# Mutating a helical minibinder against a Paenibacillaceae methyltransferase domain-containing protein

The starting design was a 78-residue minibinder whose two helices, joined by a loop, lay across strands and loops of a methyltransferase domain-containing protein from Paenibacillaceae. All structures and outcomes described here were computed, not measured.

Target sequence: MRPTVAAVLVRISQPSKNDVCYDPFCGSGTIPDERAHLPARRILASDIDEGAVMVAEVNCRDSVVVFHADARKTPSQSESVDIIISNPPWNKQIAVGDVRALYAEFMAEAARILKPHGRIVLLTDCHEEITAASTENGLRLYERHSLSLHGLHPKVYELRKEISS

Starting binder: SKEEMQEIKFAIMRYYFGKTDELAKKYPYDEYSTYEGSENYLTKEEAKESEKKYDKEHKKIIKEEKEALKALKKKFSN

Predicted structure:
């Protein structure tokens, strides 16, 4: 991911110094490293690929805590995260149905770990899969931005728990 | 083992989560603390002073956590 795209995601997330922020598909760490240019309470980054975790540990600023985890079953406590900012896998090298299951299971885990007023900002071209996952997990889906990247048309989505008072 | 290292790593992370939460309570500066109707209202100057103390201690907490995680990784790298 380009740092300029990560900066757009961070801006859309409306960063707060009080945020506990998490990227559970961090890859080489571009999103969490960009977030770390601004103050935060905590910045977490994880990936299921141990090789990616090693790269992210080298790339990210010291304020980013990087670890190995599956985004579908994280070590985070329930209602501990203010904002998830991430670029989950897109449907280019994954068999039909695998991406849909990933988004559904990730969204269930995201709903668990998010605080009641927590939010999710995602970059993806998997429009049907994110729409289905948000509905299945009781999250409201907002389209915030459209991009054109190398012939692909990903969007930045924001998701929030449906009822919050 | 790697599983044991991972569990210790998560315990360290949980410990420092608690420290940052307690620090935020000790040195408030957010909109609730500076809102004039709040129970513990702070003036702009008091909020700025509290924020400086928060920032100083927050940097220490982050550094301590990073050092603890690095030491853990080194201990299990044999």
């Amino acid at each position: 991911m380009r740092p300029t795209v990560a900066a757009v995601l961070v801006r859309i997330s409306q960063p707060s110094k009080n945020d506990v922020c998490y990227d559970p598909f961090c890859g080489s760490g571009t999103i969490p490293d960009e977030r770390a240019h601004l103050p935060a309470r905590r910045i977490l980054a994880s990936d299921i690929d141990e090789g990616a975790v090693m790269v992210a540990e080298v790339n990210c600023r010291d304020s980013v805590v990087v670890f190995h985890a599956d985004a579908r079953k994280t070590p985070s406590q329930s209602e501990s995260v203010d904002i998830i900012i991430s670029n989950p896998p897109w449907n280019k090298q994954i068999a039909v149905g695998d991406v849909r299951a990933l988004y559904a299971e990730f969204m269930a885990e995201a709903a668990r770990i998010l605080k009641p007023h927590g939010r999710i900002v995602l970059l993806t071209d998997c429009h049907e899969e994110i729409t289905a996952a948000s509905t299945e997990n009781g999250l409201r889906l907002y389209e915030r931005h459209s991009l054109s990247l190398h012939g692909l048309h990903p969007k930045v989505y924001e998701l929030r728990k449906e009822i919050s008072s | 083992s790697k599983e044991e290292m991972q569990e210790i790593k998560f315990a360290i992370m949980r410990y420092y989560f608690g420290k940052t939460d307690e620090l935020a309570k000790k040195y408030p500066y957010d909109e609730y603390s500076t809102y004039e109707g709040s129970e513990n209202y702070l003036t702009k100057e008091e909020a700025k002073e509290s924020e400086k103390k928060y920032d100083k201690e927050h940097k220490k907490i982050i550094k301590e956590e990073k050092e603890a995680l690095k030491a853990l990784k080194k201990k299990f790298s044999n």

On the binder's first helix, Phe10, Met13 and Phe17 covered a largely nonpolar patch that included the target's Val20, Val65, Phe67 and Pro75. Around it, acidic binder residues paired with the target's Lys17, Arg41 and Arg42, while binder lysines reached the target's Glu57. Each candidate was made from the best design so far, called the reference, and compared with it.

## A24F/Y29K/E51D

In the binder, Ala24 grazed target Arg41, Tyr29 lay against target Lys17 and hydrogen-bonded to target Asn18, and Glu51 formed a salt bridge with the same lysine. A24F/Y29K/E51D was predicted to disfavor complex formation and was set aside. The candidate could not be placed reliably. A lysine facing target Lys17 may have been repelled, although no mutation was isolated.

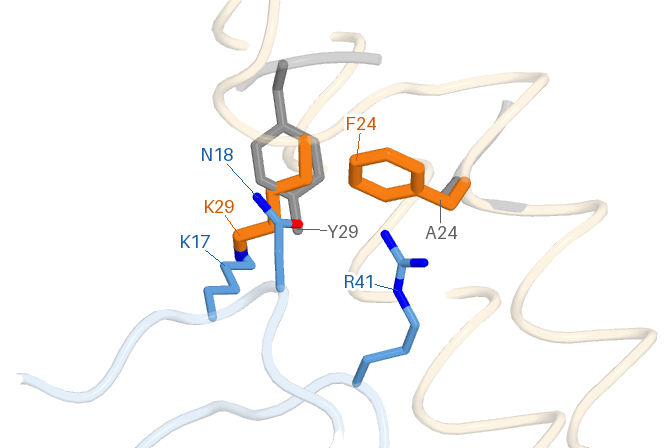
Y29K and A24F overlaid on the reference pose near target Lys17, Asn18 and Arg41, with old side chains gray, new ones orange and target residues blue. These views use one predicted model apiece and draw its polar contacts as dashes; the discussion ignores those that don't recur across predictions.

## T20E

Binder Thr20, on the first helix, only brushed the target's Arg41 and Arg42. After T20E, the binder showed a loss in predicted affinity, so threonine stayed. No dependable binding geometry emerged. Glutamate might seem a natural partner for arginines, and the contacts did not explain the loss.

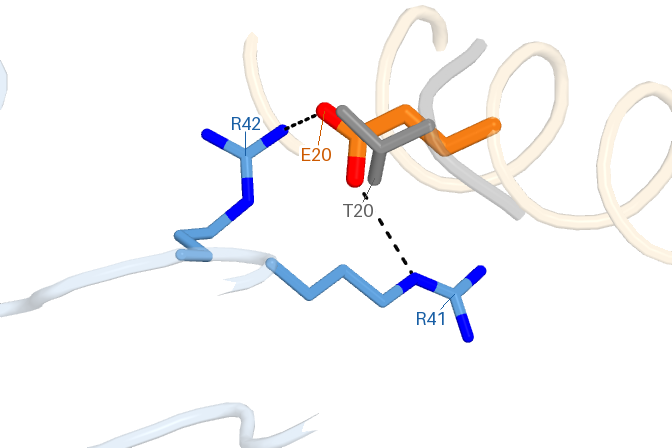
T20E beside target Arg41 and Arg42.

## F10N

Binder Phe10 rested on the target's Phe67 and Pro75. The complex bearing F10N was predicted to be looser than the reference, which was retained. Its arrangement was uncertain, but exchanging an aromatic ring for a small amide plausibly cost nonpolar packing in this background.

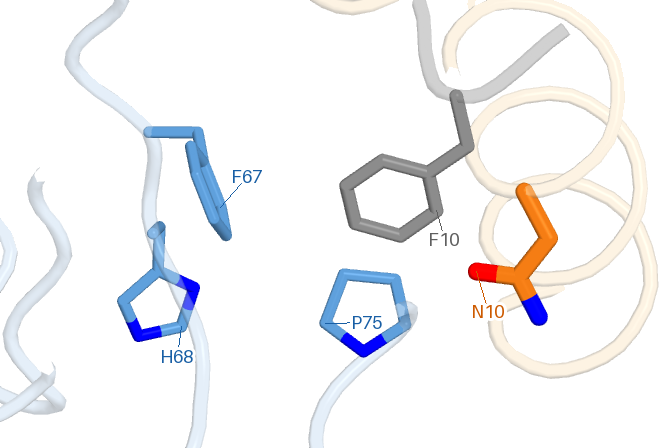
F10N with target Phe67, His68 and Pro75.

## Y16K

Tyr16, on the binder's first helix, made glancing contact with target Arg42. Y16K was computed to be affinity-reducing and was dropped. The lysine's contacts could not be established, though a positive charge near an arginine may have been unfavorable.

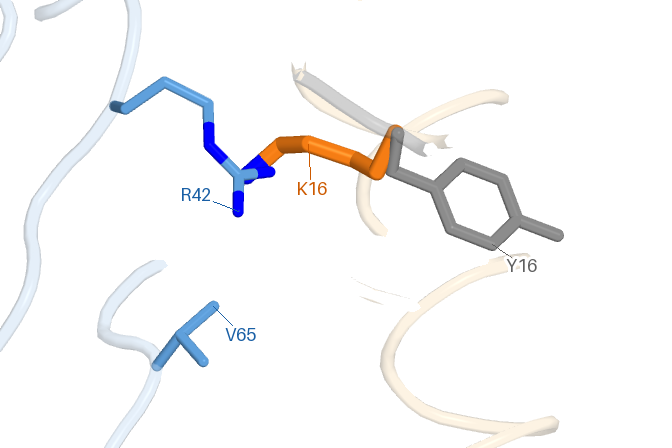
Y16K superimposed on the reference pose near target Arg42 and Val65.

## K73L

Lys73, late in the binder's second helix, formed a salt bridge with target Glu57. Against the reference, K73L was predicted to be worse, and lysine was kept. The variant had no well-defined position on the target. Leucine cannot form an ion pair, which offered a possible explanation.

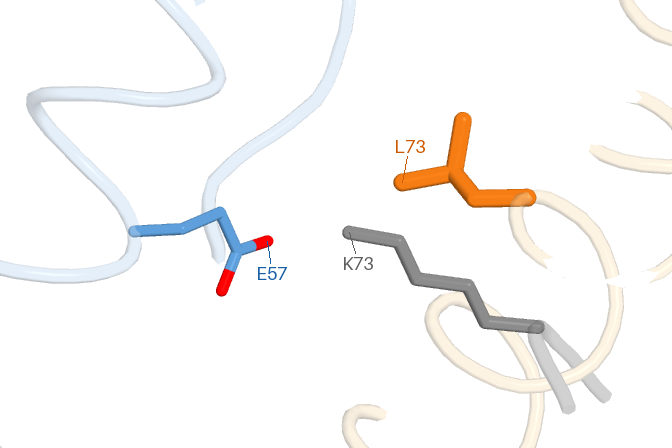
K73L opposite target Glu57.

## Q6M/F17Y/I62V

Binder Gln6 hydrogen-bonded to the backbone of target His68, binder Phe17 pressed against target Val20 and Arg42, and binder Ile62 met target Ser63. Compared with the reference, Q6M/F17Y/I62V showed a loss of modelled affinity and was discarded. With no trustworthy structure, the loss of an amide, the added hydroxyl and the shortened side chain could not be weighed separately.

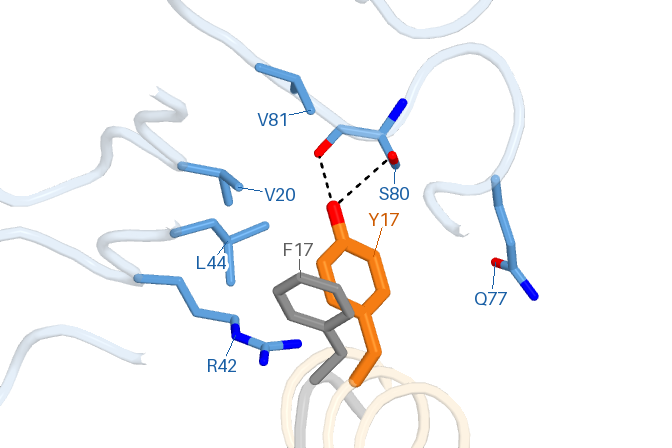
F17Y among target Val20, Arg42, Leu44 and Ser80.

## K66E

Lys66, on the binder's second helix, lay against Asp62 in a target loop. K66E was expected to disfavor complex formation and was not adopted. Its placement was unresolved, but repulsion between neighboring carboxylates was a reasonable inference.

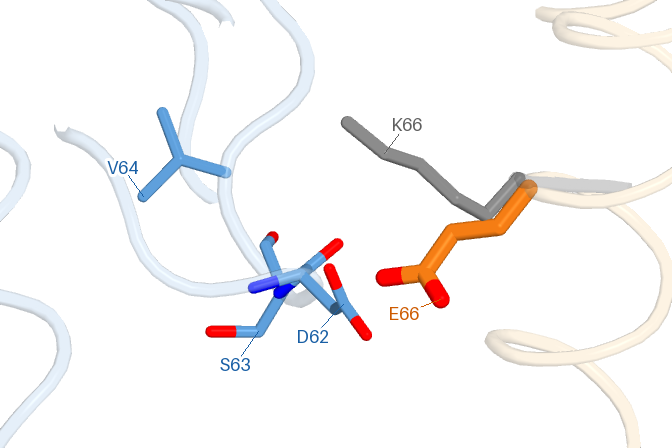
K66E laid onto the reference pose beside target Asp62, Ser63 and Val64.

## F17I/Y29E/Y54F

These mutations replaced aromatic binder residues: Phe17 on target Val20 and Arg42, Tyr29 on target Lys17 and Asn18, and Tyr54 at the edge of target Arg41. After F17I/Y29E/Y54F, predicted affinity fell, and the reference stood. No reliable contacts could be read, though removing several rings may have thinned the packing.

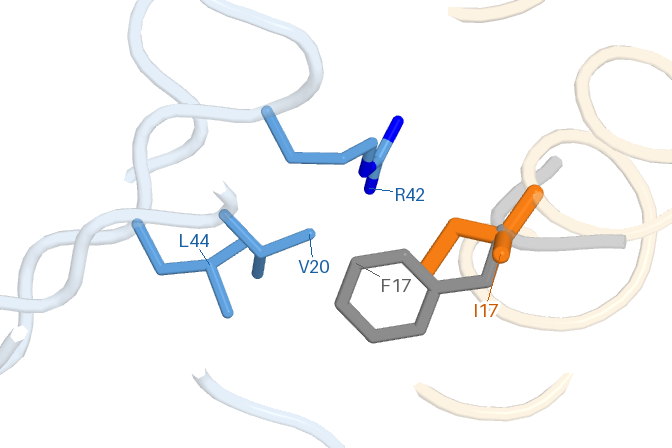
F17I overlaid on the reference pose with target Val20, Arg42 and Leu44.

## D55E

Asp55, on the binder's second helix, formed a salt bridge with target Lys17. The modelled complex with D55E was likely looser, so aspartate remained. The binding mode was unclear. Because the charge was preserved, the extra length or flexibility of glutamate may have been responsible.

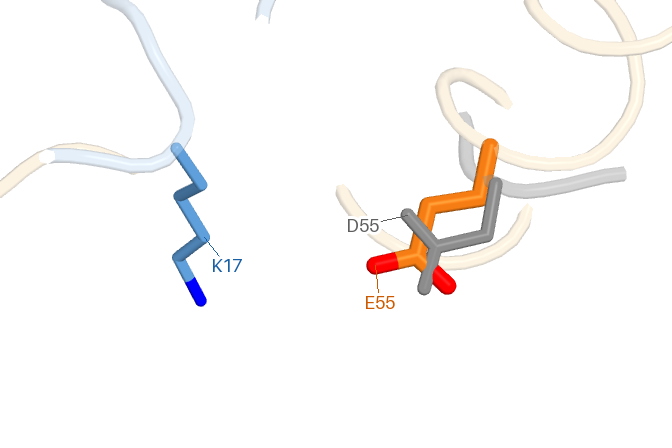
D55E next to target Lys17.

## F10H/E65L/K66R

In the binder, Phe10 covered target Phe67 and Pro75, Glu65 paired with target Arg42, and Lys66 touched target Asp62. The prediction classed F10H/E65L/K66R as affinity-reducing, and it was left behind. It yielded no credible pose. Leucine could not have kept the salt bridge, but the other mutations may also have contributed.

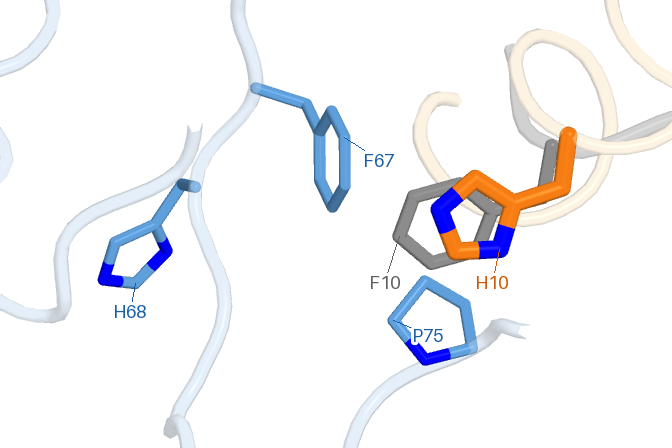
F10H placed on the reference pose near target Phe67, His68 and Pro75.

## Y29E

Here the binder's loop residue Tyr29, which contacted target Lys17 and Asn18, was changed alone. Y29E was computed to bind worse than the reference and was not kept. Its contacts were indeterminate. A possible attraction to the lysine apparently did not replace tyrosine's packing and hydrogen bond.

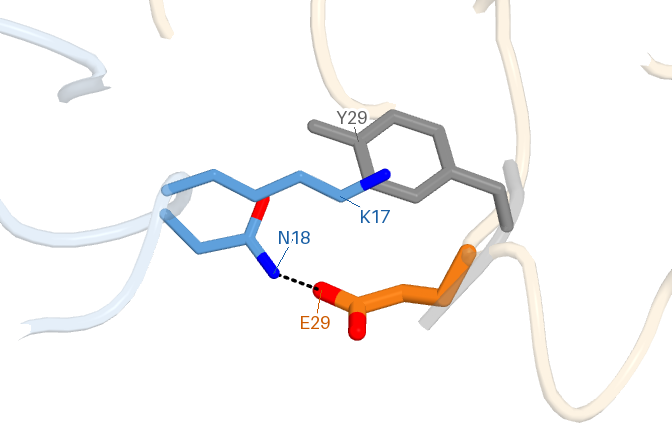
Y29E alongside target Lys17 and Asn18.

## F10N/Y29K/E51L

Binder Phe10 sat on target Phe67 and Pro75, while binder Tyr29 and Glu51 both engaged target Lys17. Relative to the reference, F10N/Y29K/E51L lost predicted affinity and was set aside. The complex was poorly defined. F10N had already been unfavorable alone, and the other mutations probably made the surface facing target Lys17 too positive.

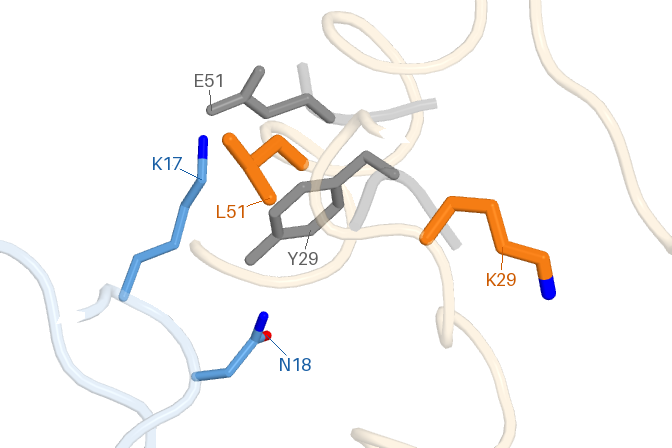
Y29K and E51L near target Lys17 and Asn18.

## D21T/I62T/K73R

Binder Asp21 and Lys73 formed salt bridges with target Arg41 and Glu57, respectively, and binder Ile62 leaned on target Ser63. D21T/I62T/K73R was predicted to disfavor association, leaving the reference unchanged. No clear orientation emerged. Removing the acid opposite target Arg41 was one possible cause, untested on its own.

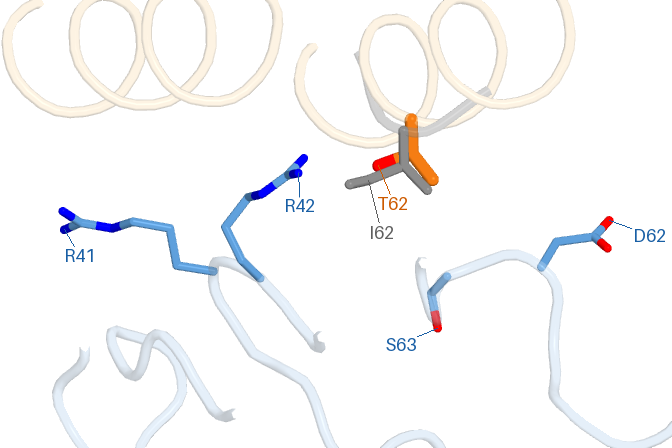
I62T superimposed on the reference pose among target Arg41, Arg42, Asp62 and Ser63.

## M13L/Y29D/E65D

In the binder, Met13 lay on target Val65 and Phe67, Tyr29 met target Lys17 and Asn18, and Glu65 paired with target Arg42. After M13L/Y29D/E65D, computed affinity dropped, and the candidate was discarded. Its geometry was uncertain. Y29D resembled the unfavorable Y29E, and the other side chains may have lost useful reach.

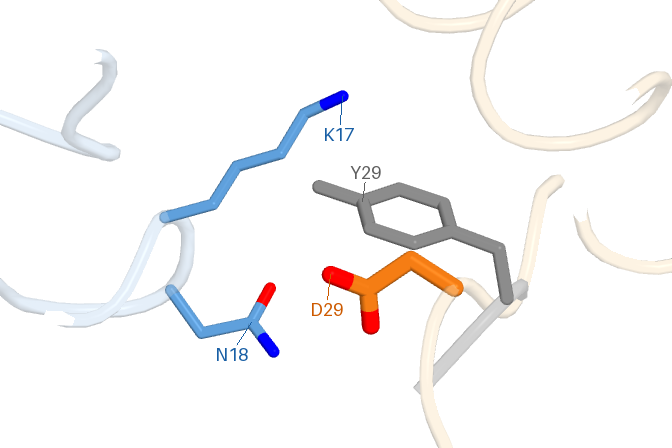
Y29D overlaid on the reference pose beside target Lys17 and Asn18.

## Q6R/F17I/H58L

Binder Gln6 hydrogen-bonded to the target backbone at His68, as binder His58 did at Ala40 and Arg41. Binder Phe17 contacted target Val20 and Arg42. The complex bearing Q6R/F17I/H58L was expected to be looser, and the reference was kept. The variant could not be positioned with confidence. Leucine's side chain cannot hydrogen-bond, which may account for part of the loss.

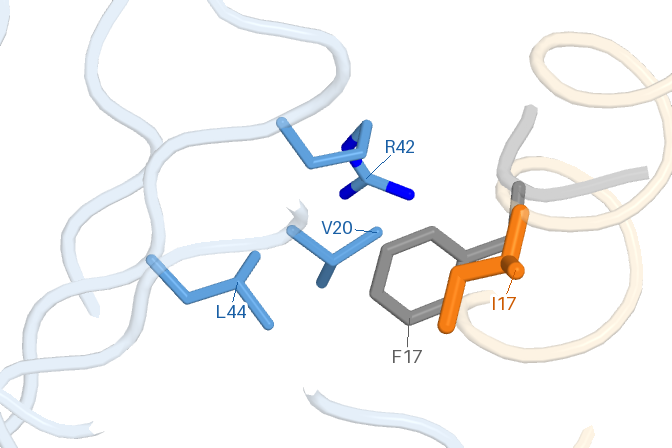
F17I facing target Val20, Arg42 and Leu44.

## F17H

Binder Phe17, resting on the target's strand residues Val20 and Arg42, was changed alone. F17H was predicted to be strongly affinity-enhancing and became the reference. Histidine kept both contacts and also touched target Ser80. Its flat but polar ring probably suited a site where a nonpolar side chain bordered arginine and serine. Tyrosine and isoleucine had appeared here only with other mutations, so their individual effects remained unknown.

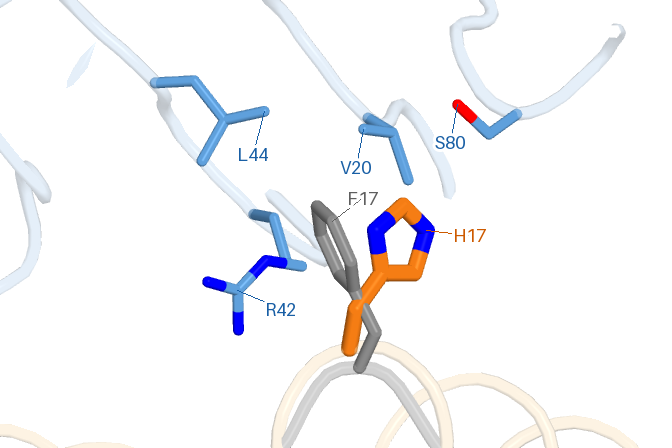
F17H with target Val20, Arg42, Leu44 and Ser80.

## K9L/F10N/T20I

In the F17H reference, binder Lys9 paired with target Glu57, hydrogen-bonded to the backbone of target Val66 and lay against target Phe67. Binder Phe10 covered target Phe67 and Pro75, and binder Thr20 rested on target Arg41. Against this reference, K9L/F10N/T20I was predicted to bind better, and all three mutations were carried forward.

In the new complex, binder Leu9 covered target Phe67 and Pro75, binder Asn10 touched the proline, and binder Ile20 lay along target Arg41 and Arg42. Binder Met13 gained a backbone hydrogen bond to target Arg42 and exchanged target Val65 for Pro75, while binder Ile62 picked up that valine. Binder His17 lost contact with target Val20 and Arg42.

These changes suggested a shift in how the binder sat. Leucine may have taken over the nonpolar role of binder Phe10, which would explain why F10N was now tolerated. The background also differed by F17H, however, and no single mutation could be credited.

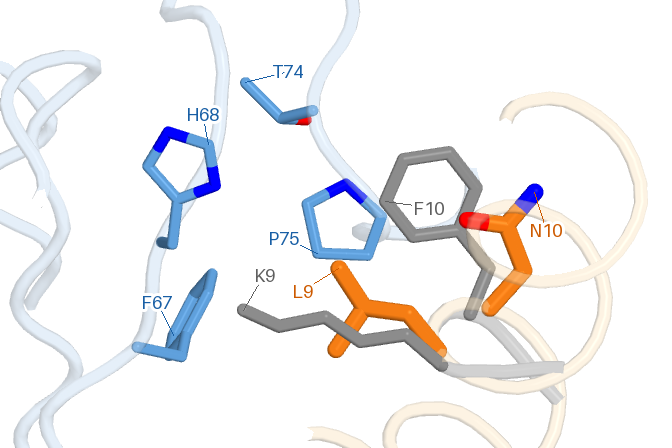
K9L and F10N near target Phe67, His68, Thr74 and Pro75, with the previous binder laid onto the new pose.

## R14N

Arg14, on the binder's first helix, lay against Gln77 in a target loop. Compared with the reference, R14N showed essentially no change in predicted affinity, so arginine was retained. Asparagine still touched target Gln77, while binder Leu69 lost contact with target Phe67. Neither length nor positive charge seemed essential at binder position 14.

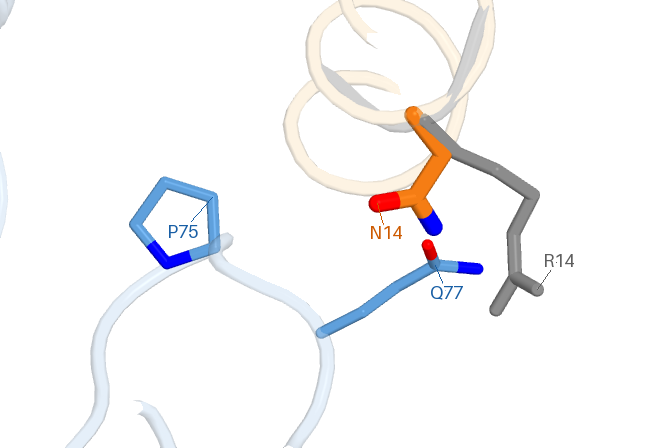
R14N beside target Pro75 and Gln77.

## The resulting design and the target's preferences

The best design carried K9L/F10N/F17H/T20I. It was predicted to bind far better than the starting design, with a confidently modelled interface.

Final binder: SKEEMQEILNAIMRYYHGKIDELAKKYPYDEYSTYEGSENYLTKEEAKESEKKYDKEHKKIIKEEKEALKALKKKFSN

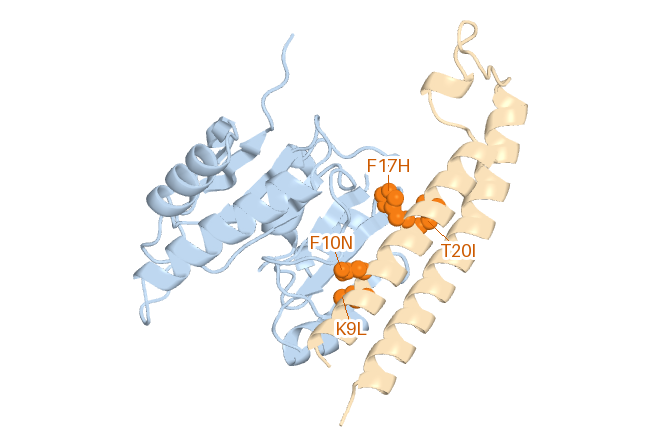
The final complex, with the target pale blue, the binder pale orange and side chains that differ from the start as orange spheres.

The predictions favored nonpolar cover for the target's Phe67 and Pro75, supplied by binder Leu9 and Met13, with binder Leu69 also on the phenylalanine. The clearest single preference was for histidine at binder position 17, a polar ring that ended up beside target Ser80.

At the target's Arg41 and Arg42, the favored binder combined salt bridges from Asp21 and Glu65, packing from Ile20, and backbone hydrogen bonds involving Met13 and His58. Binder Ile62 and Lys66 held the target segment from Asp62 to Val65, and binder Tyr29 lay against target Lys17.

In the starting background, the predictions argued against glutamate at binder positions 20, 29, 55 and 66, lysine at 16 and leucine at 73. Placing an acid near a basic target residue was therefore not enough. They also argued against swapping binder Phe10 for a small polar residue on its own: that change was accepted only in a design where a neighboring nonpolar side chain covered the same patch.